The target was an MBL fold hydrolase from Thermoproteaceae.

Target sequence: MEVYIIKGMSNSYLTSDGVLIDAGAKADNVIKTTKEHGIGIKYLFITHYHIDHIRYAWSIAKAFNCRVVASIPESAIIEGREKPRNAGLLQSLFSSMVRVKSVNVDIKVNDGEAIEGYRAVYAPGHTPGSTAYLKGDLLFSGDAVVERGGKPALPPRMFTLDVGKATESFNKLLSLRPRTIYPGHGSPISLGT

Starting nanobody, numbered sequentially along the chain: DVQLVESGGGLVQAGGSLRLSCAASGFTIIDYIMYWGRQAPGKGREWVSGIAGPRGNTAYASSVKGRFTISRDNAKNTLYLQMNNLKPEDTALYYCARFDIKRRYSDDADYWGQGTQVTVSS

The two are predicted to dock like this:
């Protein structure tokens, strides 16, 4: 399976089987990448509700008429039915700088539920319902695991609602022994399992 | 060159007021998250207050909310902190800082001023 990184406010990942993970990349760049590789998008998977991961979700969903997938607790905020919970000063200020259009979540997943072989792995802490997606040995971690200095790292404390839970989730995700981690920020991490 | 130069610190009695300024050069402050931090002797850095975006949205640490007011003058490229009802525990080196929103995956600012000392006597 091929995975293409599309840079933006956060990383978006296009998979050769028609999944886009997170919506930090502009819809025009996503369209360009799909055309370059001859790939359609059937699903948009969202890891968590932070604005840099959902910024273009509405426009991408509209452009591809794809189904939006997210965890149940993230969905209320992504749909605009609840206010986001911001952990700290910097997250609150960052959220105030950008406006994001709400998008419907077509498939609301529980922990362990699989869509197209992508297993939702609940990884709370950064946000209450932060979710990674595991396809085989490939882990799309959002911000539950980021890349720093070539290694897996915790997300910054200033953007993390519950650092203790985020630490537990980080360790949980690494215990899955993925071969490659595709983080929301930084470069893909090869662990060679 | 990016520079941040703080001024307005000094010695003040408890209950008093001070107004800090931070003159910025080499960039336009409206394009960044700007904030004030402080560091007391023997303690870690503490976020005090920040301001961001075209509307000037603000945020405050709970320890200063209601007493301190952050503001900016975009035409002068200058950040301010109005500090009222000062307490001895507010004694610290106060510094302004710039945070690039694209570097949000670090807890560190990308540029700091040298700071201005505020000392509050009881």
């Amino acid at each position: 399976m091929e995975v293409y990184i599309i840079k933006g406010m956060s990383n978006s990942y296009l998979t050769s089987d028609g999944v886009l993970i997170d919506a930090g990349a502009k819809a025009d760049n996503v369209i360009k990448t799909t055309k370059e590789h001859g790939i359609g998008i059937k699903y948009l998977f969202i890891t968590h509700y932070h604005i840099d991961h959902i910024r273009y979700a509405w426009s991408i969903a509209k452009a591809f008429n794809c189904r939006v997938v997210a965890s149940i607790p993230e969905s209320a905020i992504i749909e605009g039915r609840e206010k986001p919970r911001n952990a700290g000063l910097l997250q609150s200020l960052f959220s105030s700088m950008v406006r994001v259009k709400s998008v419907n979540v077509d498939i609301k997943v529980n922990d362990g539920e699989a869509i197209e072989g992508y297993r939702a792995v609940y990884a709370p802490g950064h946000t209450p319902g932060s979710t990674a997606y595991l396809k085989g040995d490939l882990l799309f971690s959002g911000d539950a695991v980021v890349e720093r200095g070539g290694k897996p790292a915790l997300p910054p404390r200033m953007f993390t609602l519950d650092v203790g839970k985020a630490t537990e989730s980080f360790n949980k995700l690494l215990s899955l022994r993925p071969r490659t981690i595709y983080p929301g920020h930084g470069s893909p991490i090869s662990l060679g399992t | 060159d990016v520079q941040l130069v703080e001024s307005g610190g000094g010695l003040v009695q408890a209950g008093g007021s001070l107004r800090l300024s931070c003159a910025a050069s080499g960039f336009t402050i409206i394009d960044y998250i700007m904030y004030w931090g402080r560091q007391a002797p023997g303690k870690g850095r503490e976020w005090v207050s920040g301001i961001a975006g075209p509307r000037g949205n603000t945020a405050y640490a709970s320890s200063v909310k209601g007493r301190f007011t952050i503001s900016r003058d975009n035409a002068k490229n200058t950040l301010y902190l109005q500090m009222n009802n000062l307490k001895p525990e507010d004694t610290a080196l106060y510094y302004c800082a710039r945070f690039d929103i694209k570097r949000r995956y670090s807890d560190d600012a990308d540029y700091w001023g040298q700071g201005t000392q505020v000392t509050v006597s009881s």

All structures and binding outcomes here are predictions from modelled interfaces, not measurements.

## Mutant 1: G50Y and Y105V

G50Y with Y105V ranked far worse than the starting design, which remained the current lead. Gly50 in CDR2 had only grazed target Leu93, while Tyr105 in CDR3 had hydrogen-bonded to target Asp143 and rested against Val146, Pro156 and His185. The mutant could not be placed reliably. Valine lacks tyrosine's reach and hydroxyl, and a ring at 50 may have caused crowding, so either could have been responsible.

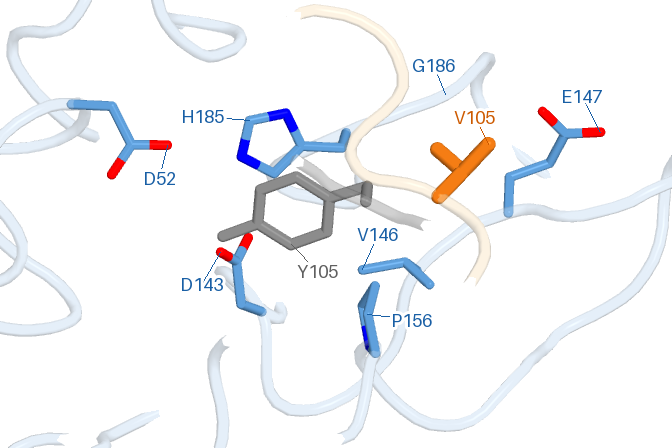
Y105V near target Asp143, Val146, Pro156 and His185, with the old side chain gray, the new one orange and target residues blue. In every panel, a dashed line is a polar contact in that particular model; only those that persist from model to model count as bonds in the text.

## Mutant 2: F99L

Computed binding went down with F99L. Phe99 in CDR3 had lain against target Leu90 and Phe159, and with leucine the binding position became uncertain. Both side chains are hydrophobic, which suggested that the ring's size or shape mattered.

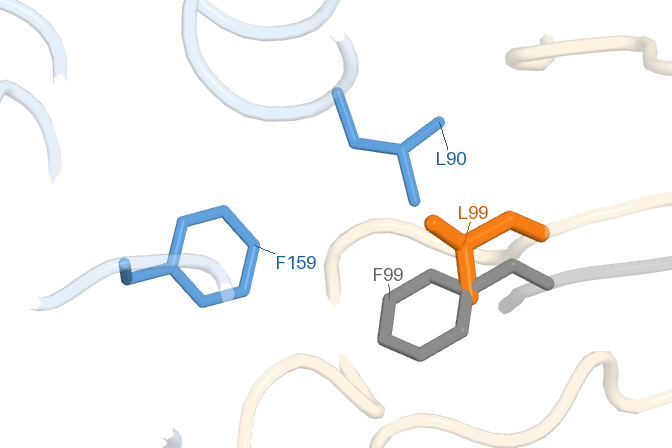
F99L beside target Leu90 and Phe159.

## Mutant 3: I33Y, G53V and I101V

Together, I33Y, G53V and I101V were predicted to be very damaging. Ile33 in CDR1 had sat on a helical, hydrophobic patch formed by target Leu90, Leu93, Phe94 and Met97. Gly53 in CDR2 had brushed that methionine, and Ile101 in CDR3 had touched the phenylalanine. Extra bulk at 33 or 53 may have disturbed the fit, but no dependable complex emerged to show it.

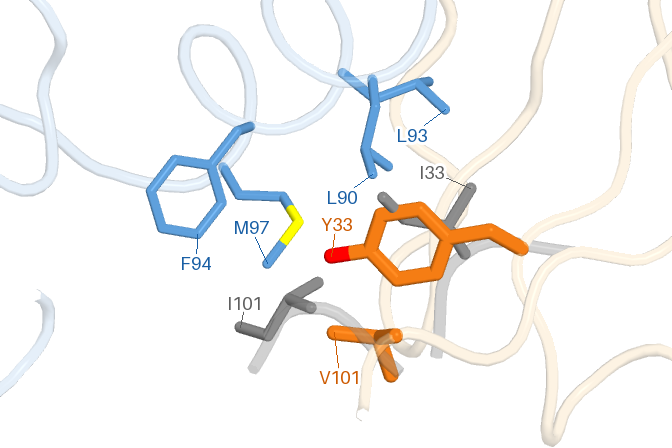
I33Y and I101V by target Leu90, Leu93, Phe94 and Met97.

## Mutant 4: F99I

The modelled interface deteriorated with F99I. Isoleucine still reached target Leu90 but no longer Phe159, and binder Asp107 lost its hydrogen bond to the backbone of target Met158. As with leucine, a smaller aliphatic group appeared unable to replace a ring that spanned two hydrophobic partners.

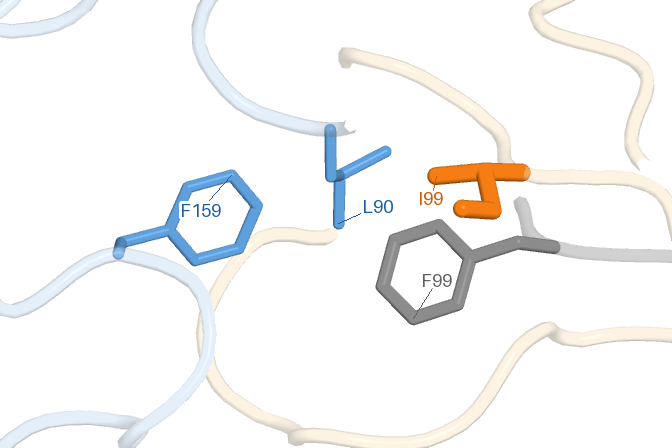
F99I beside target Leu90 and Phe159.

## Mutant 5: D110T

D110T ranked better and became the current lead. Neither residue at this CDR3 position made lasting contact with the target, so the effect was presumably indirect. Binder Phe99 gained contact with target Met158, and binder Arg104 a hydrogen bond to the backbone of target Met9. Binder Ala59 and Asp107 lost contacts, however, leaving no clear explanation.

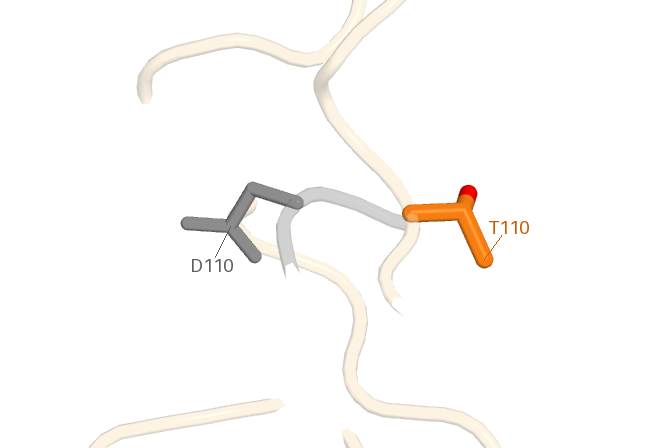
D110T, with no target residue near enough to draw.

## Mutant 6: R104W and T110D

Combining R104W with the reversion T110D sent computed binding down. Arg104 in CDR3 had formed a salt bridge with target Asp52 as well as its bond to the Met9 backbone. Tryptophan lay against target Asp52, Phe94, Phe159 and His185 but made neither polar interaction. That loss may have hurt, although giving up binder Thr110 could also have explained the result.

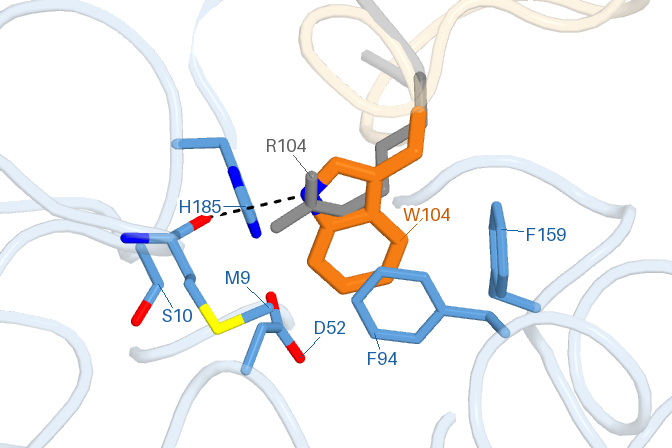
R104W among target Met9, Asp52, Phe94, Phe159 and His185.

## Mutant 7: R104E

On its own, R104E was predicted to be damaging. Glutamate kept none of arginine's interactions with target Met9, Asp52, Phe94 and Phe159, and found no stable replacement. A shorter, negative side chain probably suited the neighbourhood of that aspartate poorly.

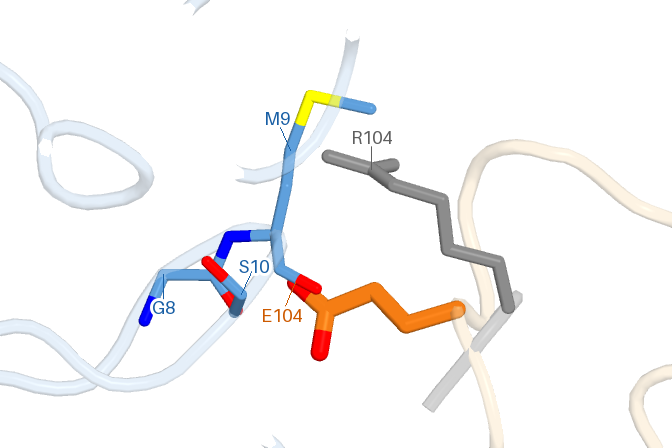
R104E near target Gly8, Met9 and Ser10, with the old binder laid onto the new pose.

## Mutant 8: A52I, K102R and T110D

The mutant carrying A52I, K102R and T110D ranked far worse. Binder Ala52 in CDR2 had touched target Leu93 and Met97, whereas Lys102 and Thr110 in CDR3 had no regular partner on the target. No trustworthy arrangement was predicted afterwards. A branched residue at 52 may have fitted badly, adding to the cost of losing Thr110.

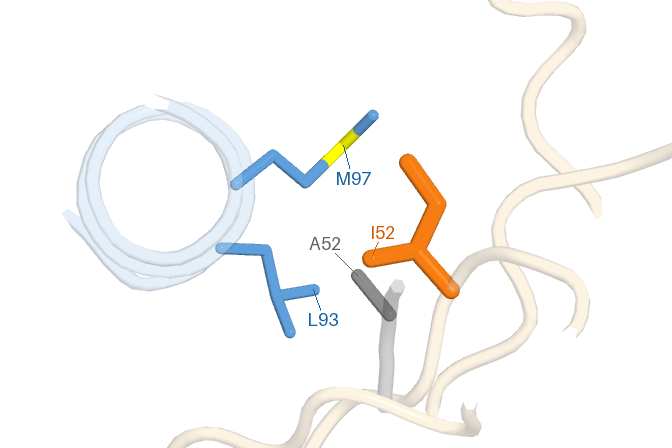
A52I next to target Leu93 and Met97.

## Mutant 9: I33N

I33N was predicted to be tolerated, ranking about level with the current lead, and was not kept. Asparagine only skimmed target Leu93 and Met97, giving up most of isoleucine's hold on the helical patch. New contacts from binder Tyr35 to target Leu89 and Leu93, and from binder Ala59 to target Leu89, may have compensated.

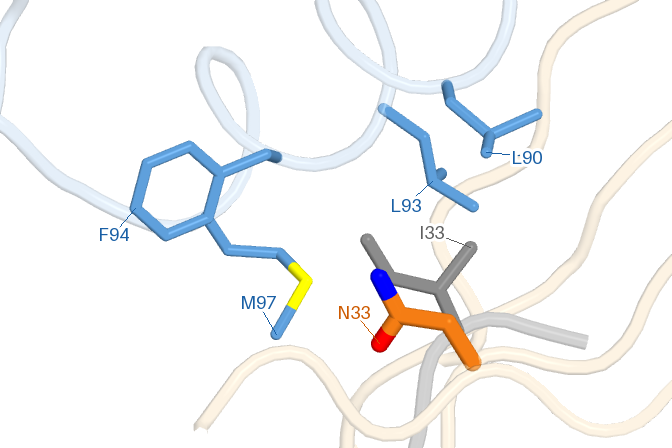
I33N facing target Leu90, Leu93, Phe94 and Met97.

## Mutant 10: A52F and A59I

With A52F and A59I, both in CDR2, the modelled interface improved, and this mutant became the current lead. Phe52 added target Ser96 to alanine's contacts with Leu93 and Met97, while Ile59 reached target Ser92 as well as Leu93. The binder shifted: its framework Trp47 hydrogen-bonded to the backbone of target Ala87, and its Ile33 and Phe99 left target Leu90. Broader coverage of the helix may have helped, though neither mutation was tested alone.

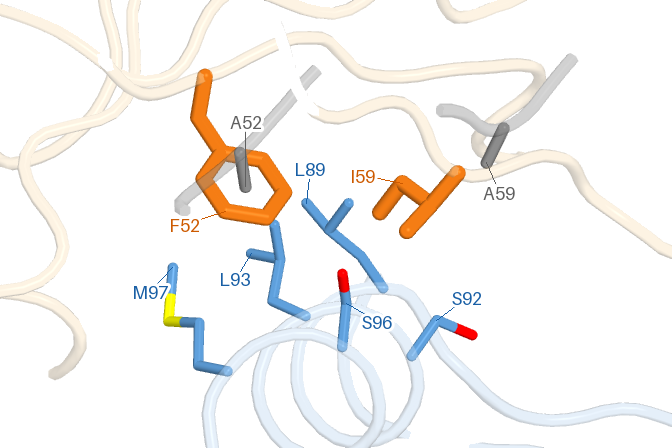
A52F and A59I along target Ser92, Leu93, Ser96 and Met97.

## Mutant 11: F52T, I59A and R104W

Computed binding went down sharply with F52T, I59A and R104W. Binder Thr52 held only target Leu93, while binder Ala59 kept the partners isoleucine had. Trp104 touched target Met9, Asp52 and His185, but lacked arginine's backbone hydrogen bond to Met9 and its contacts with Leu90, Phe94 and Phe159. The losses pointed to binder positions 52 and 104 without separating them.

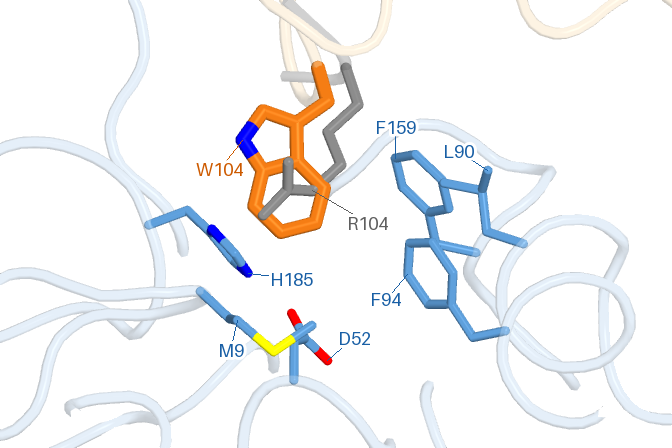
R104W amid target Met9, Asp52, Leu90, Phe94, Phe159 and His185.

## Mutant 12: F99Q, Y105R and D107Y

The CDR3 mutations F99Q, Y105R and D107Y were jointly predicted to be highly damaging. In the current lead, Phe99 had touched target Leu93 and Phe159, Tyr105 had hydrogen-bonded to target Asp143 and His185, and Asp107 had formed a salt bridge with target Arg148. The mutant's placement was unresolved, plausibly because aromatic packing and a charge pair were disrupted at once.

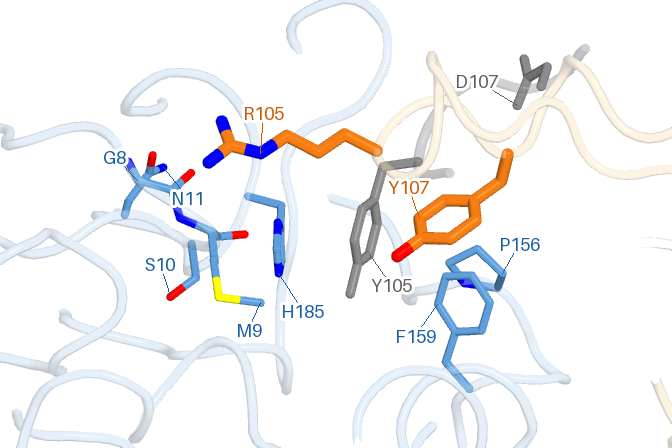
Y105R and D107Y laid onto the earlier design's pose, with target Met9, Pro156, Phe159 and His185.

## Mutant 13: F52G, I59N and I101Y

F52G, I59N and I101Y improved the modelled interface greatly and were carried into the current lead. Gly52 gave up most of the ring's contacts, Asn59 hydrogen-bonded to the backbone of target Leu89, and Tyr101 lay against target Phe94 and Met97 without isoleucine's contact to Leu90. The binder shifted again, so its Trp47 lost the bond to target Ala87 but joined its Ile33 on target Leu90. The new hydrogen bond, the aromatic packing and the room left by glycine may each have favored this seating.

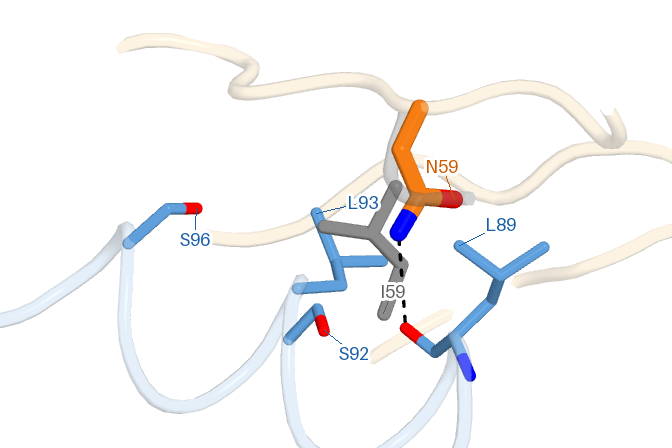
I59N by target Leu89, Ser92, Leu93 and Ser96.

## Mutant 14: G52S, N59A and Y101P

With G52S, N59A and Y101P, the design ranked far worse. Ser52 and Ala59 both touched target Leu93, but alanine could not keep the hydrogen bond to target Leu89. Pro101 still met target Phe94 and Met97, though proline offers less surface and constrains a loop. The missing bond and the proline were both plausible causes.

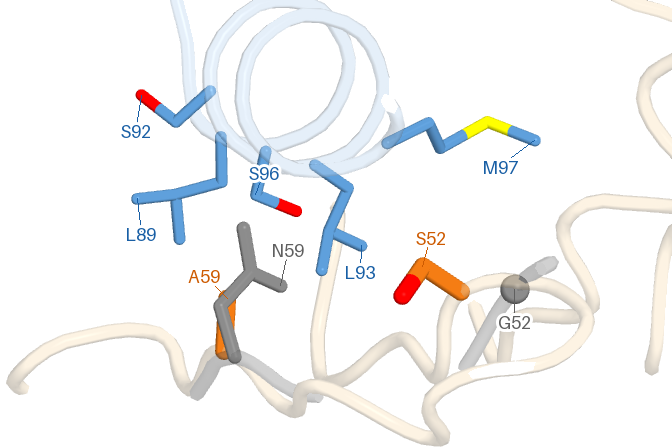
N59A and G52S near target Leu89, Leu93 and Met97.

## Mutant 15: G52I, Y101I and R104W

G52I, Y101I and R104W drove computed binding far down, and no reliable complex was obtained. The mutations removed the ring lying on target Phe94 and Met97 and the charge paired with target Asp52, while adding bulk near target Leu93. Their separate effects could not be told apart.

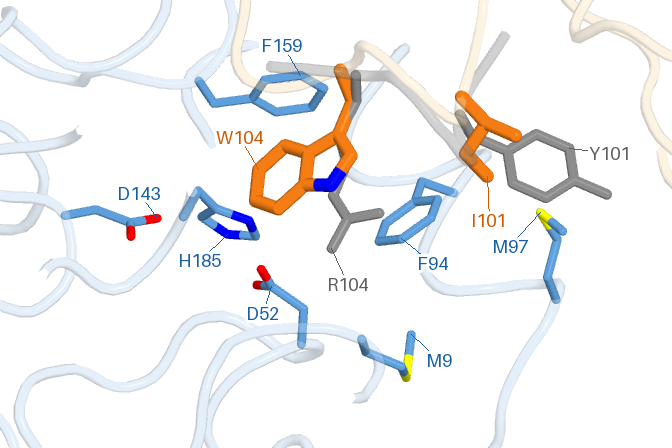
R104W and Y101I with target Met9, Asp52, Phe94, Met97 and Phe159.

## Mutant 16: I33W

The modelled interface deteriorated severely with I33W alone. Tryptophan retained target Leu90, Phe94 and Met97 but lost Leu93, as did binder Trp47. Binder Arg55 also lost its hydrogen bond to the backbone of target Ser96. Since asparagine had been tolerated in an earlier lead, excess bulk seemed the likeliest problem.

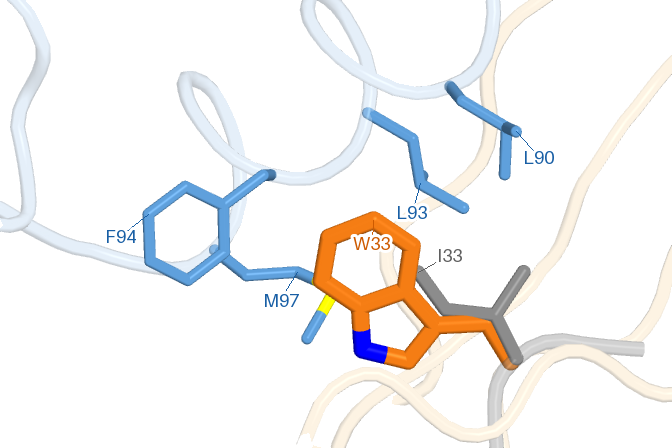
I33W against target Leu90, Leu93, Phe94 and Met97.

## Mutant 17: R104E

Applied to the current lead, R104E ranked far worse. Glutamate kept contact with target Phe159 but lost Phe94 and the hydrogen bond to the Met9 backbone. It also put a negative charge beside target Asp52, probably turning the former salt bridge into repulsion.

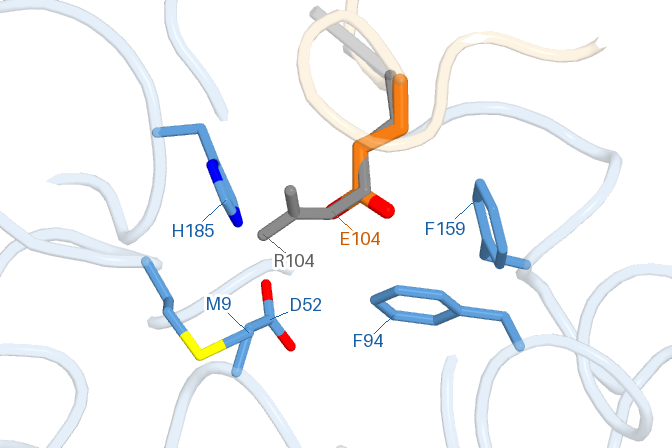
R104E near target Met9, Asp52, Phe94 and Phe159.

## The final design and what the predictions favored

Mutant 13 was the best design overall. It carried A52G, A59N, I101Y and D110T relative to the start, ranked far better, and had a confidently predicted interface.

Final sequence: DVQLVESGGGLVQAGGSLRLSCAASGFTIIDYIMYWGRQAPGKGREWVSGIGGPRGNTNYASSVKGRFTISRDNAKNTLYLQMNNLKPEDTALYYCARFDYKRRYSDDATYWGQGTQVTVSS

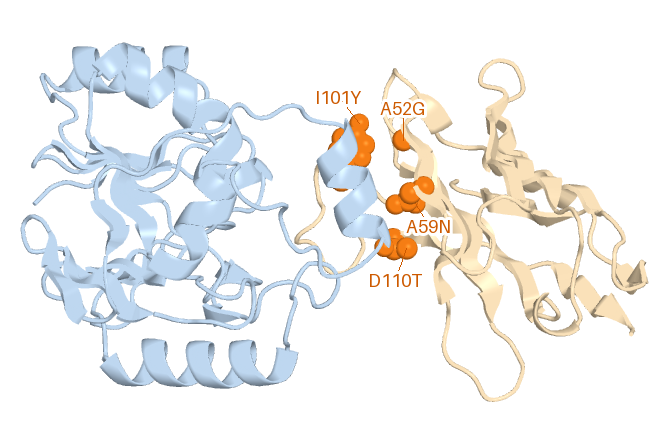
The whole final complex, with the target pale blue, the binder pale orange and side chains that differ from the start as orange spheres.

Along the target's helical stretch from Leu89 to Met97, the predictions favored hydrophobic cover edged by hydrogen bonds to the backbone. Binder Ile33, Trp47 and Tyr101 supplied the cover, and Arg55, Asn57 and Asn59 the bonds. Gly52, Asn59 and Tyr101 were advantageous as a set. Small size was not a general rule at 52, since phenylalanine also appeared in an improved mutant.

In CDR3, the predictions favored an aromatic ring at 99 against target Phe159, a long positive side chain at 104 near target Asp52, and threonine over aspartate at 110. Binder Tyr105 and Asp107 paired with target Asp143 and Arg148 respectively, although neither was mutated alone.

The clearest things to avoid in the binder were a negative charge at 104, leucine or isoleucine at 99, and tryptophan at 33. Tryptophan at 104 and beta-branched residues at 52 appeared only in mutants that ranked worse, but always alongside other mutations, so the predicted case against them was weaker.